# Reviewing a minibinder against a Streptomyces Uma2 endonuclease

The binder covered a surface made of a helical stretch, a neighboring exposed strand edge and the loops around them. That surface belongs to a Uma2 family endonuclease from Streptomyces, and the binder was a 76-residue miniprotein. All structures and binding effects here were computed, and none has been tested by experiment.

Target sequence: MTVTLPERDLGTDQQHRAPRLDRRKVSDAEFMAGVIETTFDDLDATAPPGWRVELIEGNIYTVPPANGDHEEIVSELLEQLAGRKDKALRMRTGVGLRIPGNAPADRVVPDLVVAPRGVFKNSEQYHDPAPVLLVCEVTSPSTADKDRGRKLGSYARAGIPSFLLIDREKSLVTLFSRPRNGRYLDTVSKALGEPLPLPEPFGFTLDTSEF

Starting binder: MSIKEKLKELIRVIQKKLAEGNFEFPEEEFEDDPDGVKVYREDNKLIIELVDEDILFEVEVKDKEIKIRLKPIKEL

Predicted starting complex, target first:
């Protein structure tokens, strides 16, 4: 038996577009989180082609398109993963993640995301990180270590089992694993060019000689 | 143009100049805008105050990335 509820009249103010937040009704922190998130959404919606917009610990970053050296490393990683991974898993570039824990939640776009097939077949730009098995970042030349350190915290809070950092400026390849309480418990670093074992479900040794 | 649209346009200009290799921070402080917008430089940051909204934007450029931090003006 279907019951139709009567339509409620919530007043004339419900008929107009209300402001997103009213300072009188929320704390200053809640107000600022709302303003930050709205600003991020606007910048993300209008970003030029190839630019990315990220939100980390309340900071909004606009990130230029990657250069060819960066993309060659990502391509090499994709080729090795494609040859060795379970076919139920799919690699993606350009997939965003919405990571809880901060207000507003972080929005990050890893250089590479590995997750089961189909989990990102939708119209969303930033996704629940729960199905993600691996993320990878390839650093750029400047102060990237500090910024990628903040992403390290984001990925650990998301519970992402493996974070691969290809640090060109320090010539290191680092695997972070076993996320717990917002940090990774295990760290394996190799000089760039040396082989790096990847855990299950990958279970092969990554060749970094062409990175 | 709304204040949010002015910020977006400023960010786009910065992005274009960075892509061209031409970005330099302005050296001079700007006078107050009648719309309650105040723009000036503080060290390596561009500060945009939306006085009527009680919000300030800190804009910093690092290696062609643009970092934007929003704060209430009262935090200062």
């Amino acid at each position: 038996m279907t019951v139709t509820l009567p339509e409620r009249d919530l007043g004339t103010d419900q008929q107009h577009r209300a402001p997103r937040l009213d300072r009188r009704k929320v704390s200053d922190a809640e107000f600022m989180a709302g303003v930050i998130e709205t600003t991020f959404d606007d910048l993300d919606a209008t970003a030029p082609p190839g630019w990315r917009v990220e939100l980390i610990e309340g900071n909004i970053y606009t990130v230029p398109p990657a250069n060819g050296d960066h993309e060659e490393i990502v391509s090499e990683l994709l080729e090795q993963l494609a040859g060795r991974k379970d076919k139920a898993l799919r690699m993606r570039t350009g997939v965003g993640l919405r990571i809880p824990g901060n207000a507003p939640a972080d929005r990050v776009v890893p250089d590479l995301v590995v997750a089961p097939r189909g989990v990102f077949k939708n119209s969303e730009q930033y996704h629940d990180p729960a199905p993600v098995l691996l993320v990878c970042e390839v650093t750029s030349p400047s102060t990237a270590d500090k910024d990628r350190g903040r992403k390290l915290g984001s990925y650990a809070r998301a519970g992402i089992p493996s974070f691969l950092l290809i640090d060109r400026e320090k010539s290191l390849v680092t695997l972070f694993s076993r996320p717990r309480n917002g940090r990774y418990l295990d760290t394996v670093s190799k000089a760039l060019g040396e082989p790096l074992p990847l855990p299950e479900p990958f279970g092969f040794t990554l060749d970094t000689s062409e990175f | 143009m709304s204040i949010k649209e002015k910020l977006k346009e400023l960010i786009r200009v910065i992005q274009k100049k960075l892509a061209e290799g031409n970005f330099e921070f302005p050296e001079e402080e700007f006078e107050d805008d009648p719309d309650g917008v105040k723009v000036y430089r503080e060290d390596n940051k561009l500060i945009i105050e939306l006085v009527d909204e009680d919000i300030l934007f800190e804009v910093e450029v690092k290696d062609k990335e643009i970092k934007i931090r929003l704060k209430p003006i009262k935090e200062l």

In the starting model, the binder's first helix lay against target D42, L43, T46, P48 and W51. Its fourth strand paired with the target strand through backbone hydrogen bonds, binder I66 to target T62 and binder I68 to target I60. Binder I55, L70 and P72 met the largely nonpolar face around target F31, M32, V35 and I36.

Every change was made in the binder. Each trial was compared with the parent sequence, meaning the best design up to that point.

## Trial 1: I68F and R69M

I68F with R69M was predicted to destabilize the complex. Both sit on the fourth strand. F68 kept its backbone bond to target I60 and also reached target L43, but M69 only grazed target N59, losing the arginine's hydrogen bonds to that residue and to the backbone of target E57. The binder shifted, and its helix lost hydrogen bonds to target T46 and T62. The larger ring may have pushed the helix out of place. The parent sequence was kept.

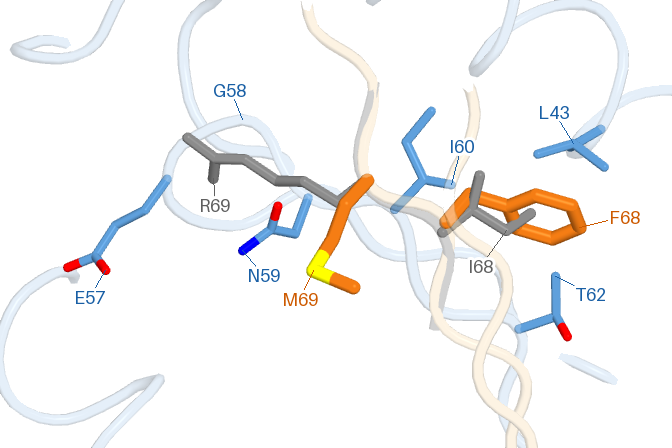
I68F and R69M near target L43, N59 and I60, with old side chains in gray, new ones in orange and target residues in blue. The close-ups each come from a single predicted structure, whose polar contacts are dashed; a bond that most other predictions lack is treated as absent in the text.

## Trial 2: K8S, Q15H, L70R and P72L

The combination of K8S, Q15H, L70R and P72L was predicted to be severely damaging, and it was dropped. No reliable binding arrangement emerged. In the parent sequence, binder K8 had rested on target D42 and L43, Q15 had hydrogen-bonded to target T62, and P72 had touched target M32. L70R is a plausible culprit, since it put a charge where leucine had met target V35, I36 and T39, but the four effects could not be separated.

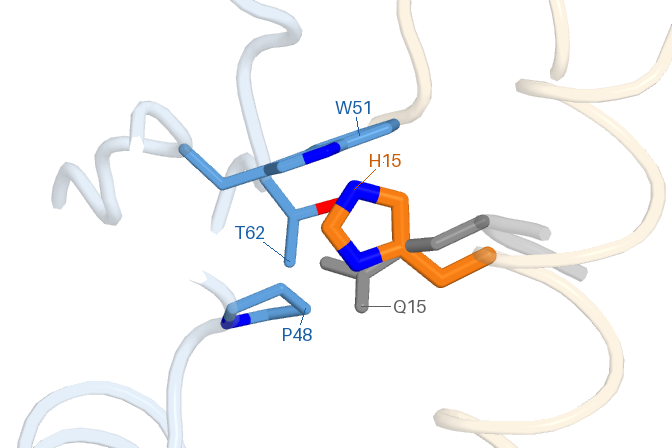
Q15H, with the variant laid onto the earlier pose, beside target P48, W51 and T62.

## Trial 3: R69A and P72A

R69A and P72A together were predicted to stabilize the complex. These fourth-strand alanines gave up the hydrogen bonds to target E57 and N59 and most of the contact with target M32. Binder L70 now reached M32 instead, and binder K64 met target P64, while binder Q15 lost its bond to target T62. The arginine's bonds were evidently dispensable, and the strand may have settled more comfortably. Both changes entered the parent sequence.

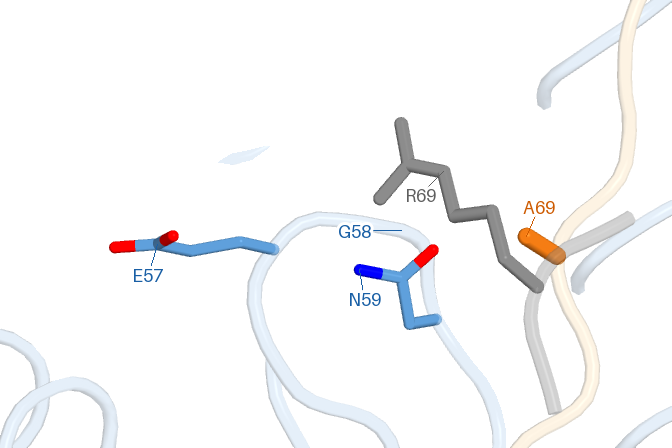
R69A beside target E57, G58 and N59.

## Trial 4: I66V and A72P

Pairing I66V with A72P, which restored the proline, was predicted to be damaging. Locally little differed: V66 kept the backbone bond to target T62, and P72 only brushed target M32. The binder moved, however. Its helix gained contacts with target F31, D42 and T46, but K8 left target L43 and Q15 left target P48 and W51. The contacts did not show which change caused this, and neither was kept.

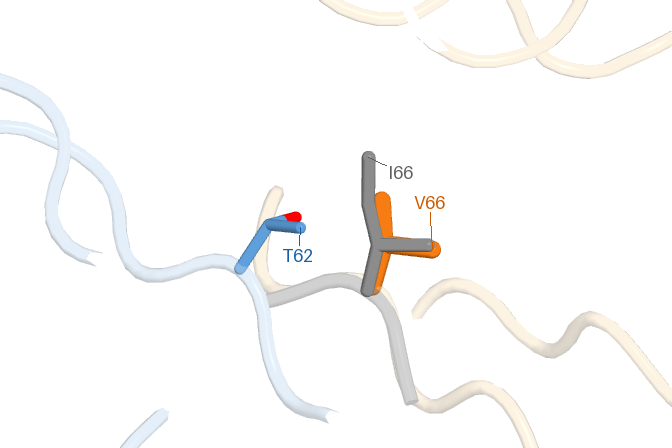
I66V beside target T62.

## Trial 5: L7I, Q15N, E31S and K74S

The modelled effect of L7I, Q15N, E31S and K74S was advantageous. On the binder helix, I7 sat against target T38 and T39, where leucine had hardly reached T39. N15 traded contact with target P48 and W51 for hydrogen bonds to both the side chain and backbone of target T46, a pairing well suited to a short amide. Binder loop positions 31 and 74 had no lasting target contact before or after.

The binder also shifted, bringing its I3 onto target L21 and F31 and drawing its K8 away from target D42 and L43. The helix changes offer the likeliest explanation, though neither was tried alone. All four were carried forward.

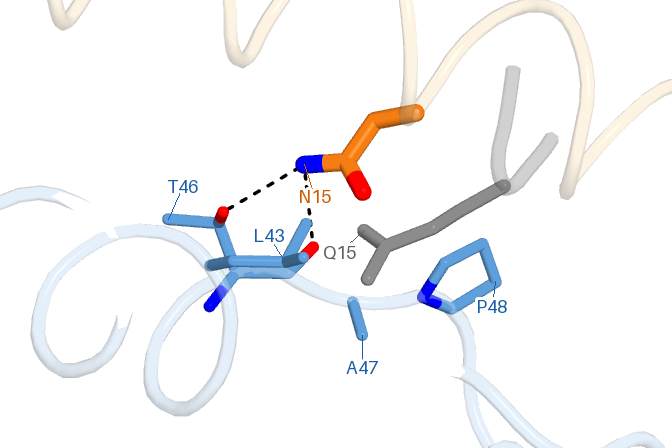
Q15N, with the old binder laid onto the new pose, near target L43, T46, A47 and P48.

## Trial 6: K64R and E65N

K64R and E65N were predicted to be tolerated, with no clear gain. At the entry to the fourth strand, R64 skimmed target W51, much as the lysine had. N65 lay against target P64, giving up the glutamate's contacts with target V63 and S142 and its salt bridge to target K146. That bridge appeared unnecessary, although new helix contacts with target P48 may have compensated. The parent sequence stayed.

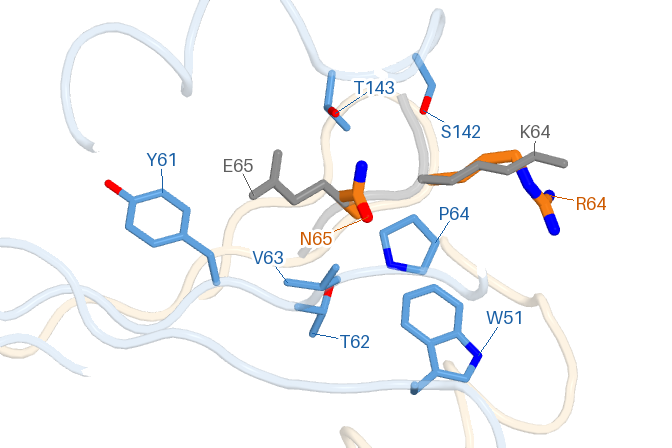
K64R and E65N near target W51, V63, P64 and S142.

## Trial 7: A69K and L70I

Predicted stability was essentially unchanged by A69K and L70I. Binder K69, like the alanine, made only glancing contact with target N59. I70 stayed on target V35 and I36 and exchanged target M32 for T39. One sizeable nonpolar side chain seemed able to replace another here, but the pair was not adopted.

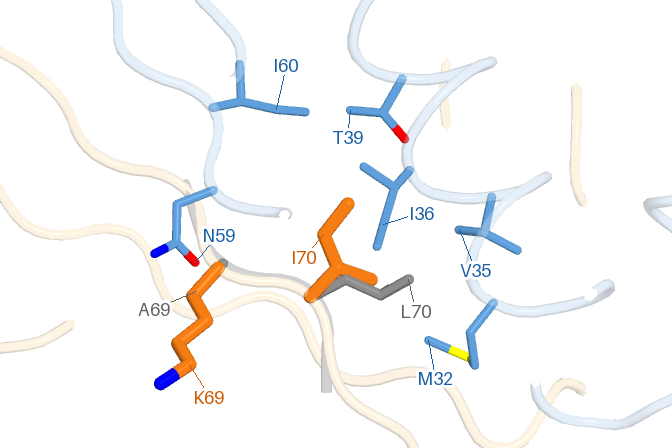
A69K and L70I near target M32, V35, I36, T39 and N59.

## Trial 8: D63A and L70A

D63A with L70A was predicted to destabilize the complex strongly. In the binder loop, A63 still touched target S142. A70, however, scarcely reached target M32, V35 and I36, which leucine had covered. The binder shifted and its I3 lost target L21. Leaving that nonpolar patch unfilled probably cost the most, though losing the aspartate may also have mattered. Both changes were discarded.

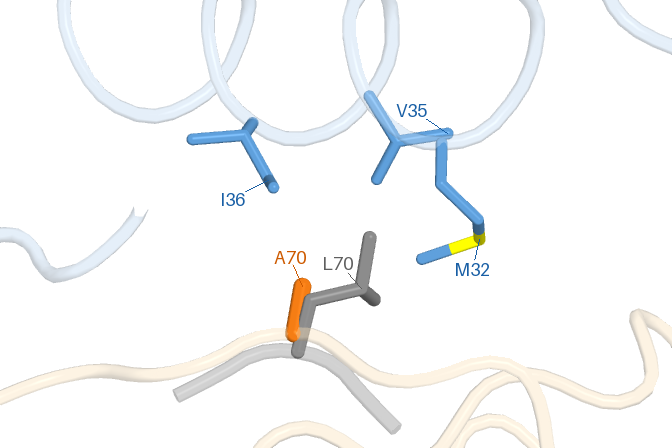
L70A facing target M32, V35 and I36.

## Trial 9: L18W, D63L and E75M

A heavily damaging effect was predicted for L18W, D63L and E75M, and the parent sequence stood. The variant could not be placed on the target with confidence. Binder L18, on the helix, had nestled among target P48, W51 and T62, where tryptophan may be too large. Binder E75 had no regular target contact, but D63 had touched target S142, and its replacement in two poor variants made it a suspect too.

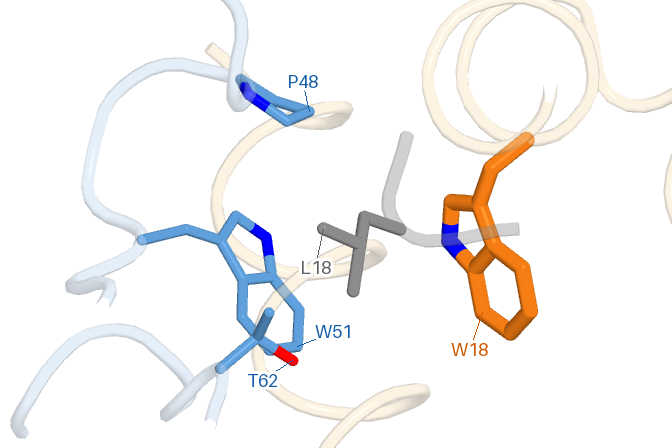
L18W, with the variant laid onto the earlier pose, among target P48, W51 and T62.

## Trial 10: K8Q and E65D

K8Q and E65D were predicted to destabilize the complex severely, leaving no trustworthy model of the interface. Binder K8 had only grazed target D42, while E65 had touched target V63 and S142 and formed a salt bridge with target K146. Since trial 6 had lost that bridge harmlessly, the contacts did not explain the result. Removing a positive charge near target D42 is one possible cause. Neither change was retained.

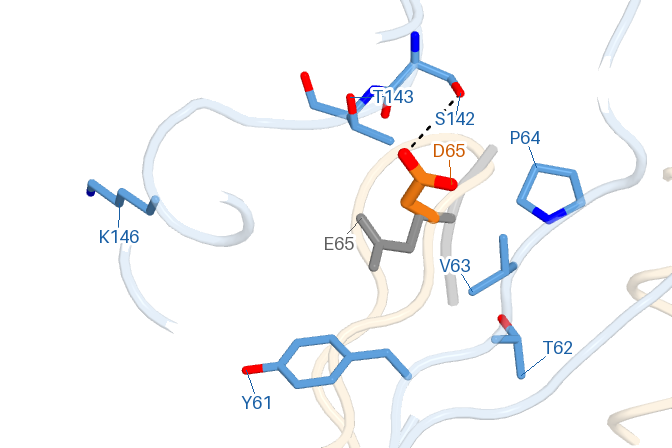
E65D near target V63, S142 and K146.

## Trial 11: I11H and I14M

The helix changes I11H and I14M were predicted to be highly damaging despite adding contacts. H11 hydrogen-bonded to target T39 and touched target T38 and D42, but left target L43, which isoleucine had covered. M14 reached target T39 and L43, where the old side chain had barely met L43. Meanwhile binder I3 lost target L21, and I7 lost target T38 and T39. A polar ring and a longer neighbor may have unseated the start of the helix. The pair was rejected.

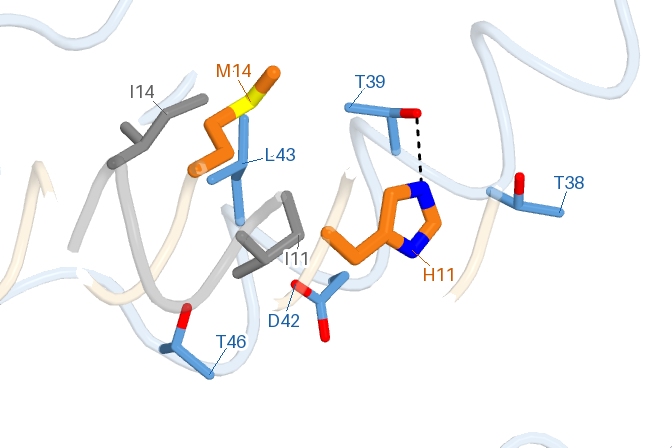
I11H and I14M near target T38, T39, D42 and L43.

## Trial 12: I3K, N15D, I55L and K62L

Taken together, I3K, N15D, I55L and K62L were predicted to destabilize the complex greatly. On the helix, K3 abandoned target L21 and F31. D15, lacking the amide's hydrogen-bond donor, left target T46 for W51 and T62. On the third strand, L55 kept target M32 and V35 but lost F31, and L62 lost the lysine's salt bridge to target D145. The binder shifted as well. Uncovering target F31 from two sides looked costly, but no single cause could be assigned, and the parent sequence remained.

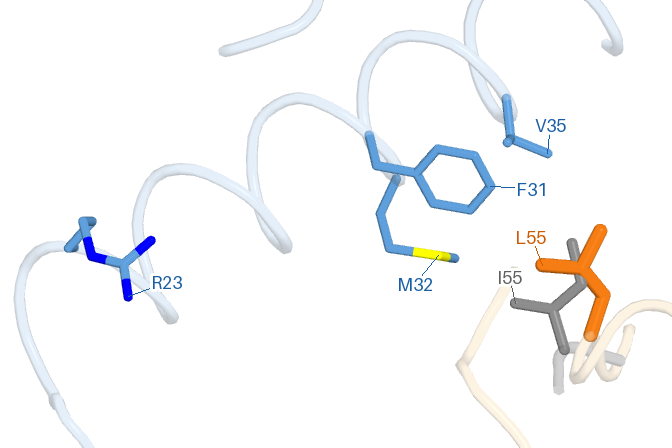
I55L near target R23, F31, M32 and V35.

## Trial 13: K4E, D33P and L70F

K4E, D33P and L70F were predicted to be advantageous as a group. Binder E4 touched target L21 as the lysine had, and loop position 33 stayed clear of the target. F70 let go of target M32, kept V35 and I36, and added T39 and I60, so its ring spanned the target's helix and strand. Fuller occupation of this largely nonpolar groove is the most direct explanation, although the other changes may have contributed. This variant became the parent sequence.

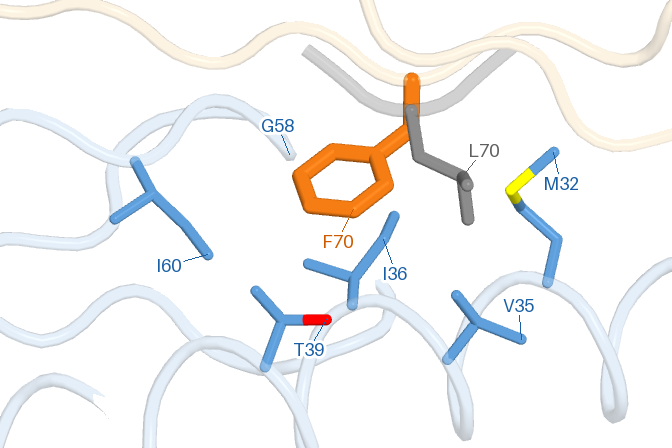
L70F among target M32, V35, I36, T39 and I60.

## Trial 14: I11A and I66V

Shortening two side chains with I11A and I66V was predicted to be tolerated. A11 kept target D42 and L43 but lost T39, while binder I7 and I14 picked up nearby contacts, perhaps making up the difference. V66 lost side-chain contact with target T62 yet preserved the backbone bonds, suggesting that these mattered more. With no clear benefit, the changes were left out.

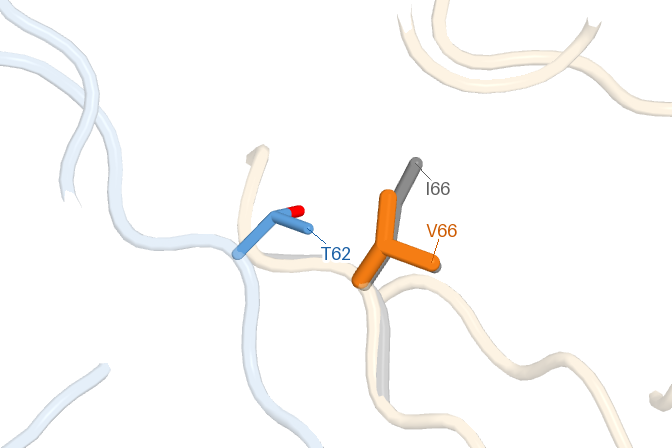
I66V next to target T62.

## Trial 15: E53R and K71H

For E53R and K71H, the prediction was a large destabilization of the complex. The contacts did not account for it. In the binder loop, R53 kept the backbone bond to target R23 and the contact with target F31, and on the fourth strand H71 brushed target M32 as the lysine had. Repulsion is a reasonable inference, because an acidic residue became basic beside a target arginine. The parent sequence was retained.

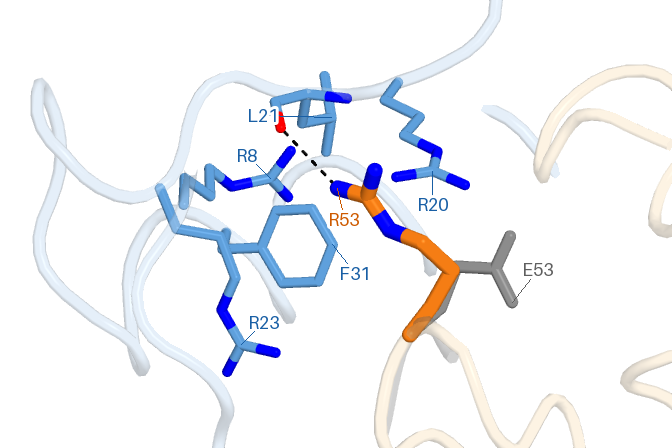
E53R, with the old binder laid onto the new pose, near target R8, R20, L21, R23 and F31.

## Trial 16: I7M, E53R, K64V and I68L

The set I7M, E53R, K64V and I68L was predicted to be very damaging and yielded no dependable pose. In the parent sequence, binder I7 had touched target T39, K64 had touched target P64, and I68 had paired with target I60. E53R again placed a positive charge by target R23, which could explain both poor results, though the other three changes were not cleared. None was kept.

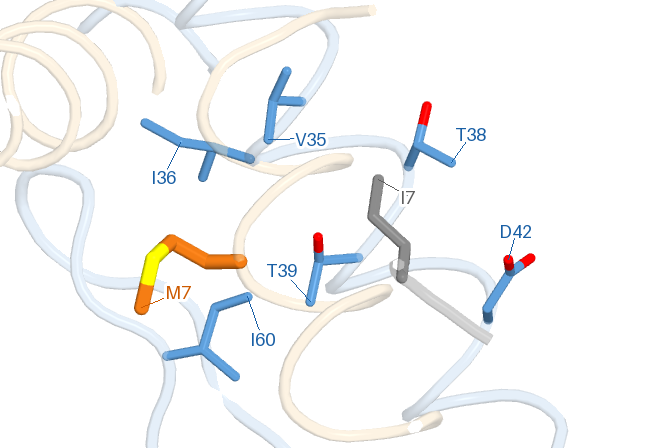
I7M, with the variant laid onto the earlier pose, near target V35, T38, T39 and D42.

## Trial 17: E9K, E53D and K67V

E9K, E53D and K67V were predicted to leave the complex about as stable as before. Binder helix position 9 made no persistent target contact. D53 lost target F31 but kept the backbone bond to target R23 and the negative charge, consistent with a preference for an acid there. V67 stayed on target Y61, lost target N59 and removed a positive charge near target R150, with no net benefit. The parent sequence was unchanged.

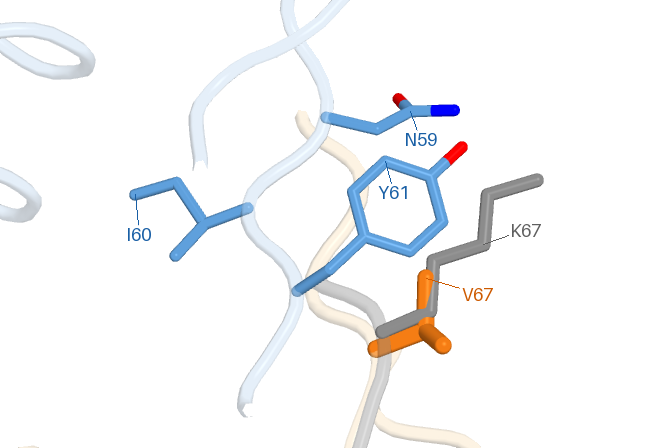
K67V beside target N59, I60 and Y61.

## The resulting design

The best design came from trial 13 and carried K4E, L7I, Q15N, E31S, D33P, R69A, L70F, P72A and K74S. It was predicted to form a far more stable complex than the starting binder, with a confidently modelled interface.

Final binder: MSIEEKIKELIRVINKKLAEGNFEFPEEEFSDPPDGVKVYREDNKLIIELVDEDILFEVEVKDKEIKIAFKAISEL

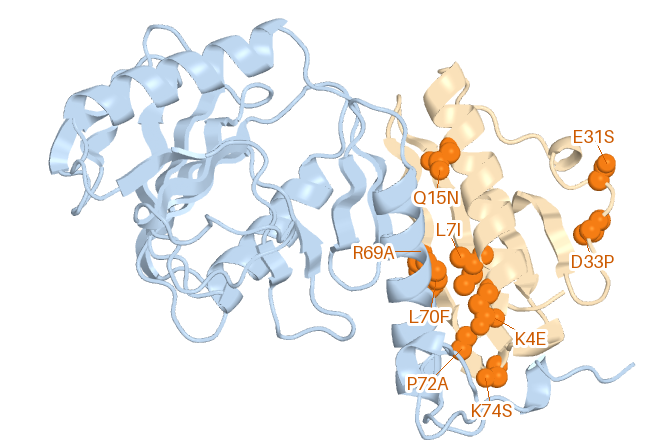
The whole final complex, with the target in pale blue, the binder in pale orange and side chains that differ from the start as orange spheres.

## What the predictions favor on this target

The predictions favored a strand paired with target I60 and T62 through the backbone of binder positions 68 and 66, beside a large nonpolar side chain at binder position 70. Phenylalanine there, against target V35, I36, T39 and I60, belonged to the best design, and leucine and isoleucine were serviceable. Variants with alanine or arginine fared much worse.

Along the binder helix, the favored residues were I3 on target L21 and F31, I7 on target T39, isoleucine or alanine at position 11 by target L43, N15 bonding to target T46, and L18 against target P48 and W51. Elsewhere, the models favored binder I55 on target F31, M32 and V35, and an acidic residue at binder position 53 near target R23. Alanine sufficed at binder positions 69 and 72.

The predictions argued for avoiding arginine at binder position 53, charge on the nonpolar patches, and bulky rings at binder positions 11, 18 and 68. Replacing binder K8 or D63 also coincided with large predicted losses each time. Because every trial combined changes, these preferences remain inferences about individual positions.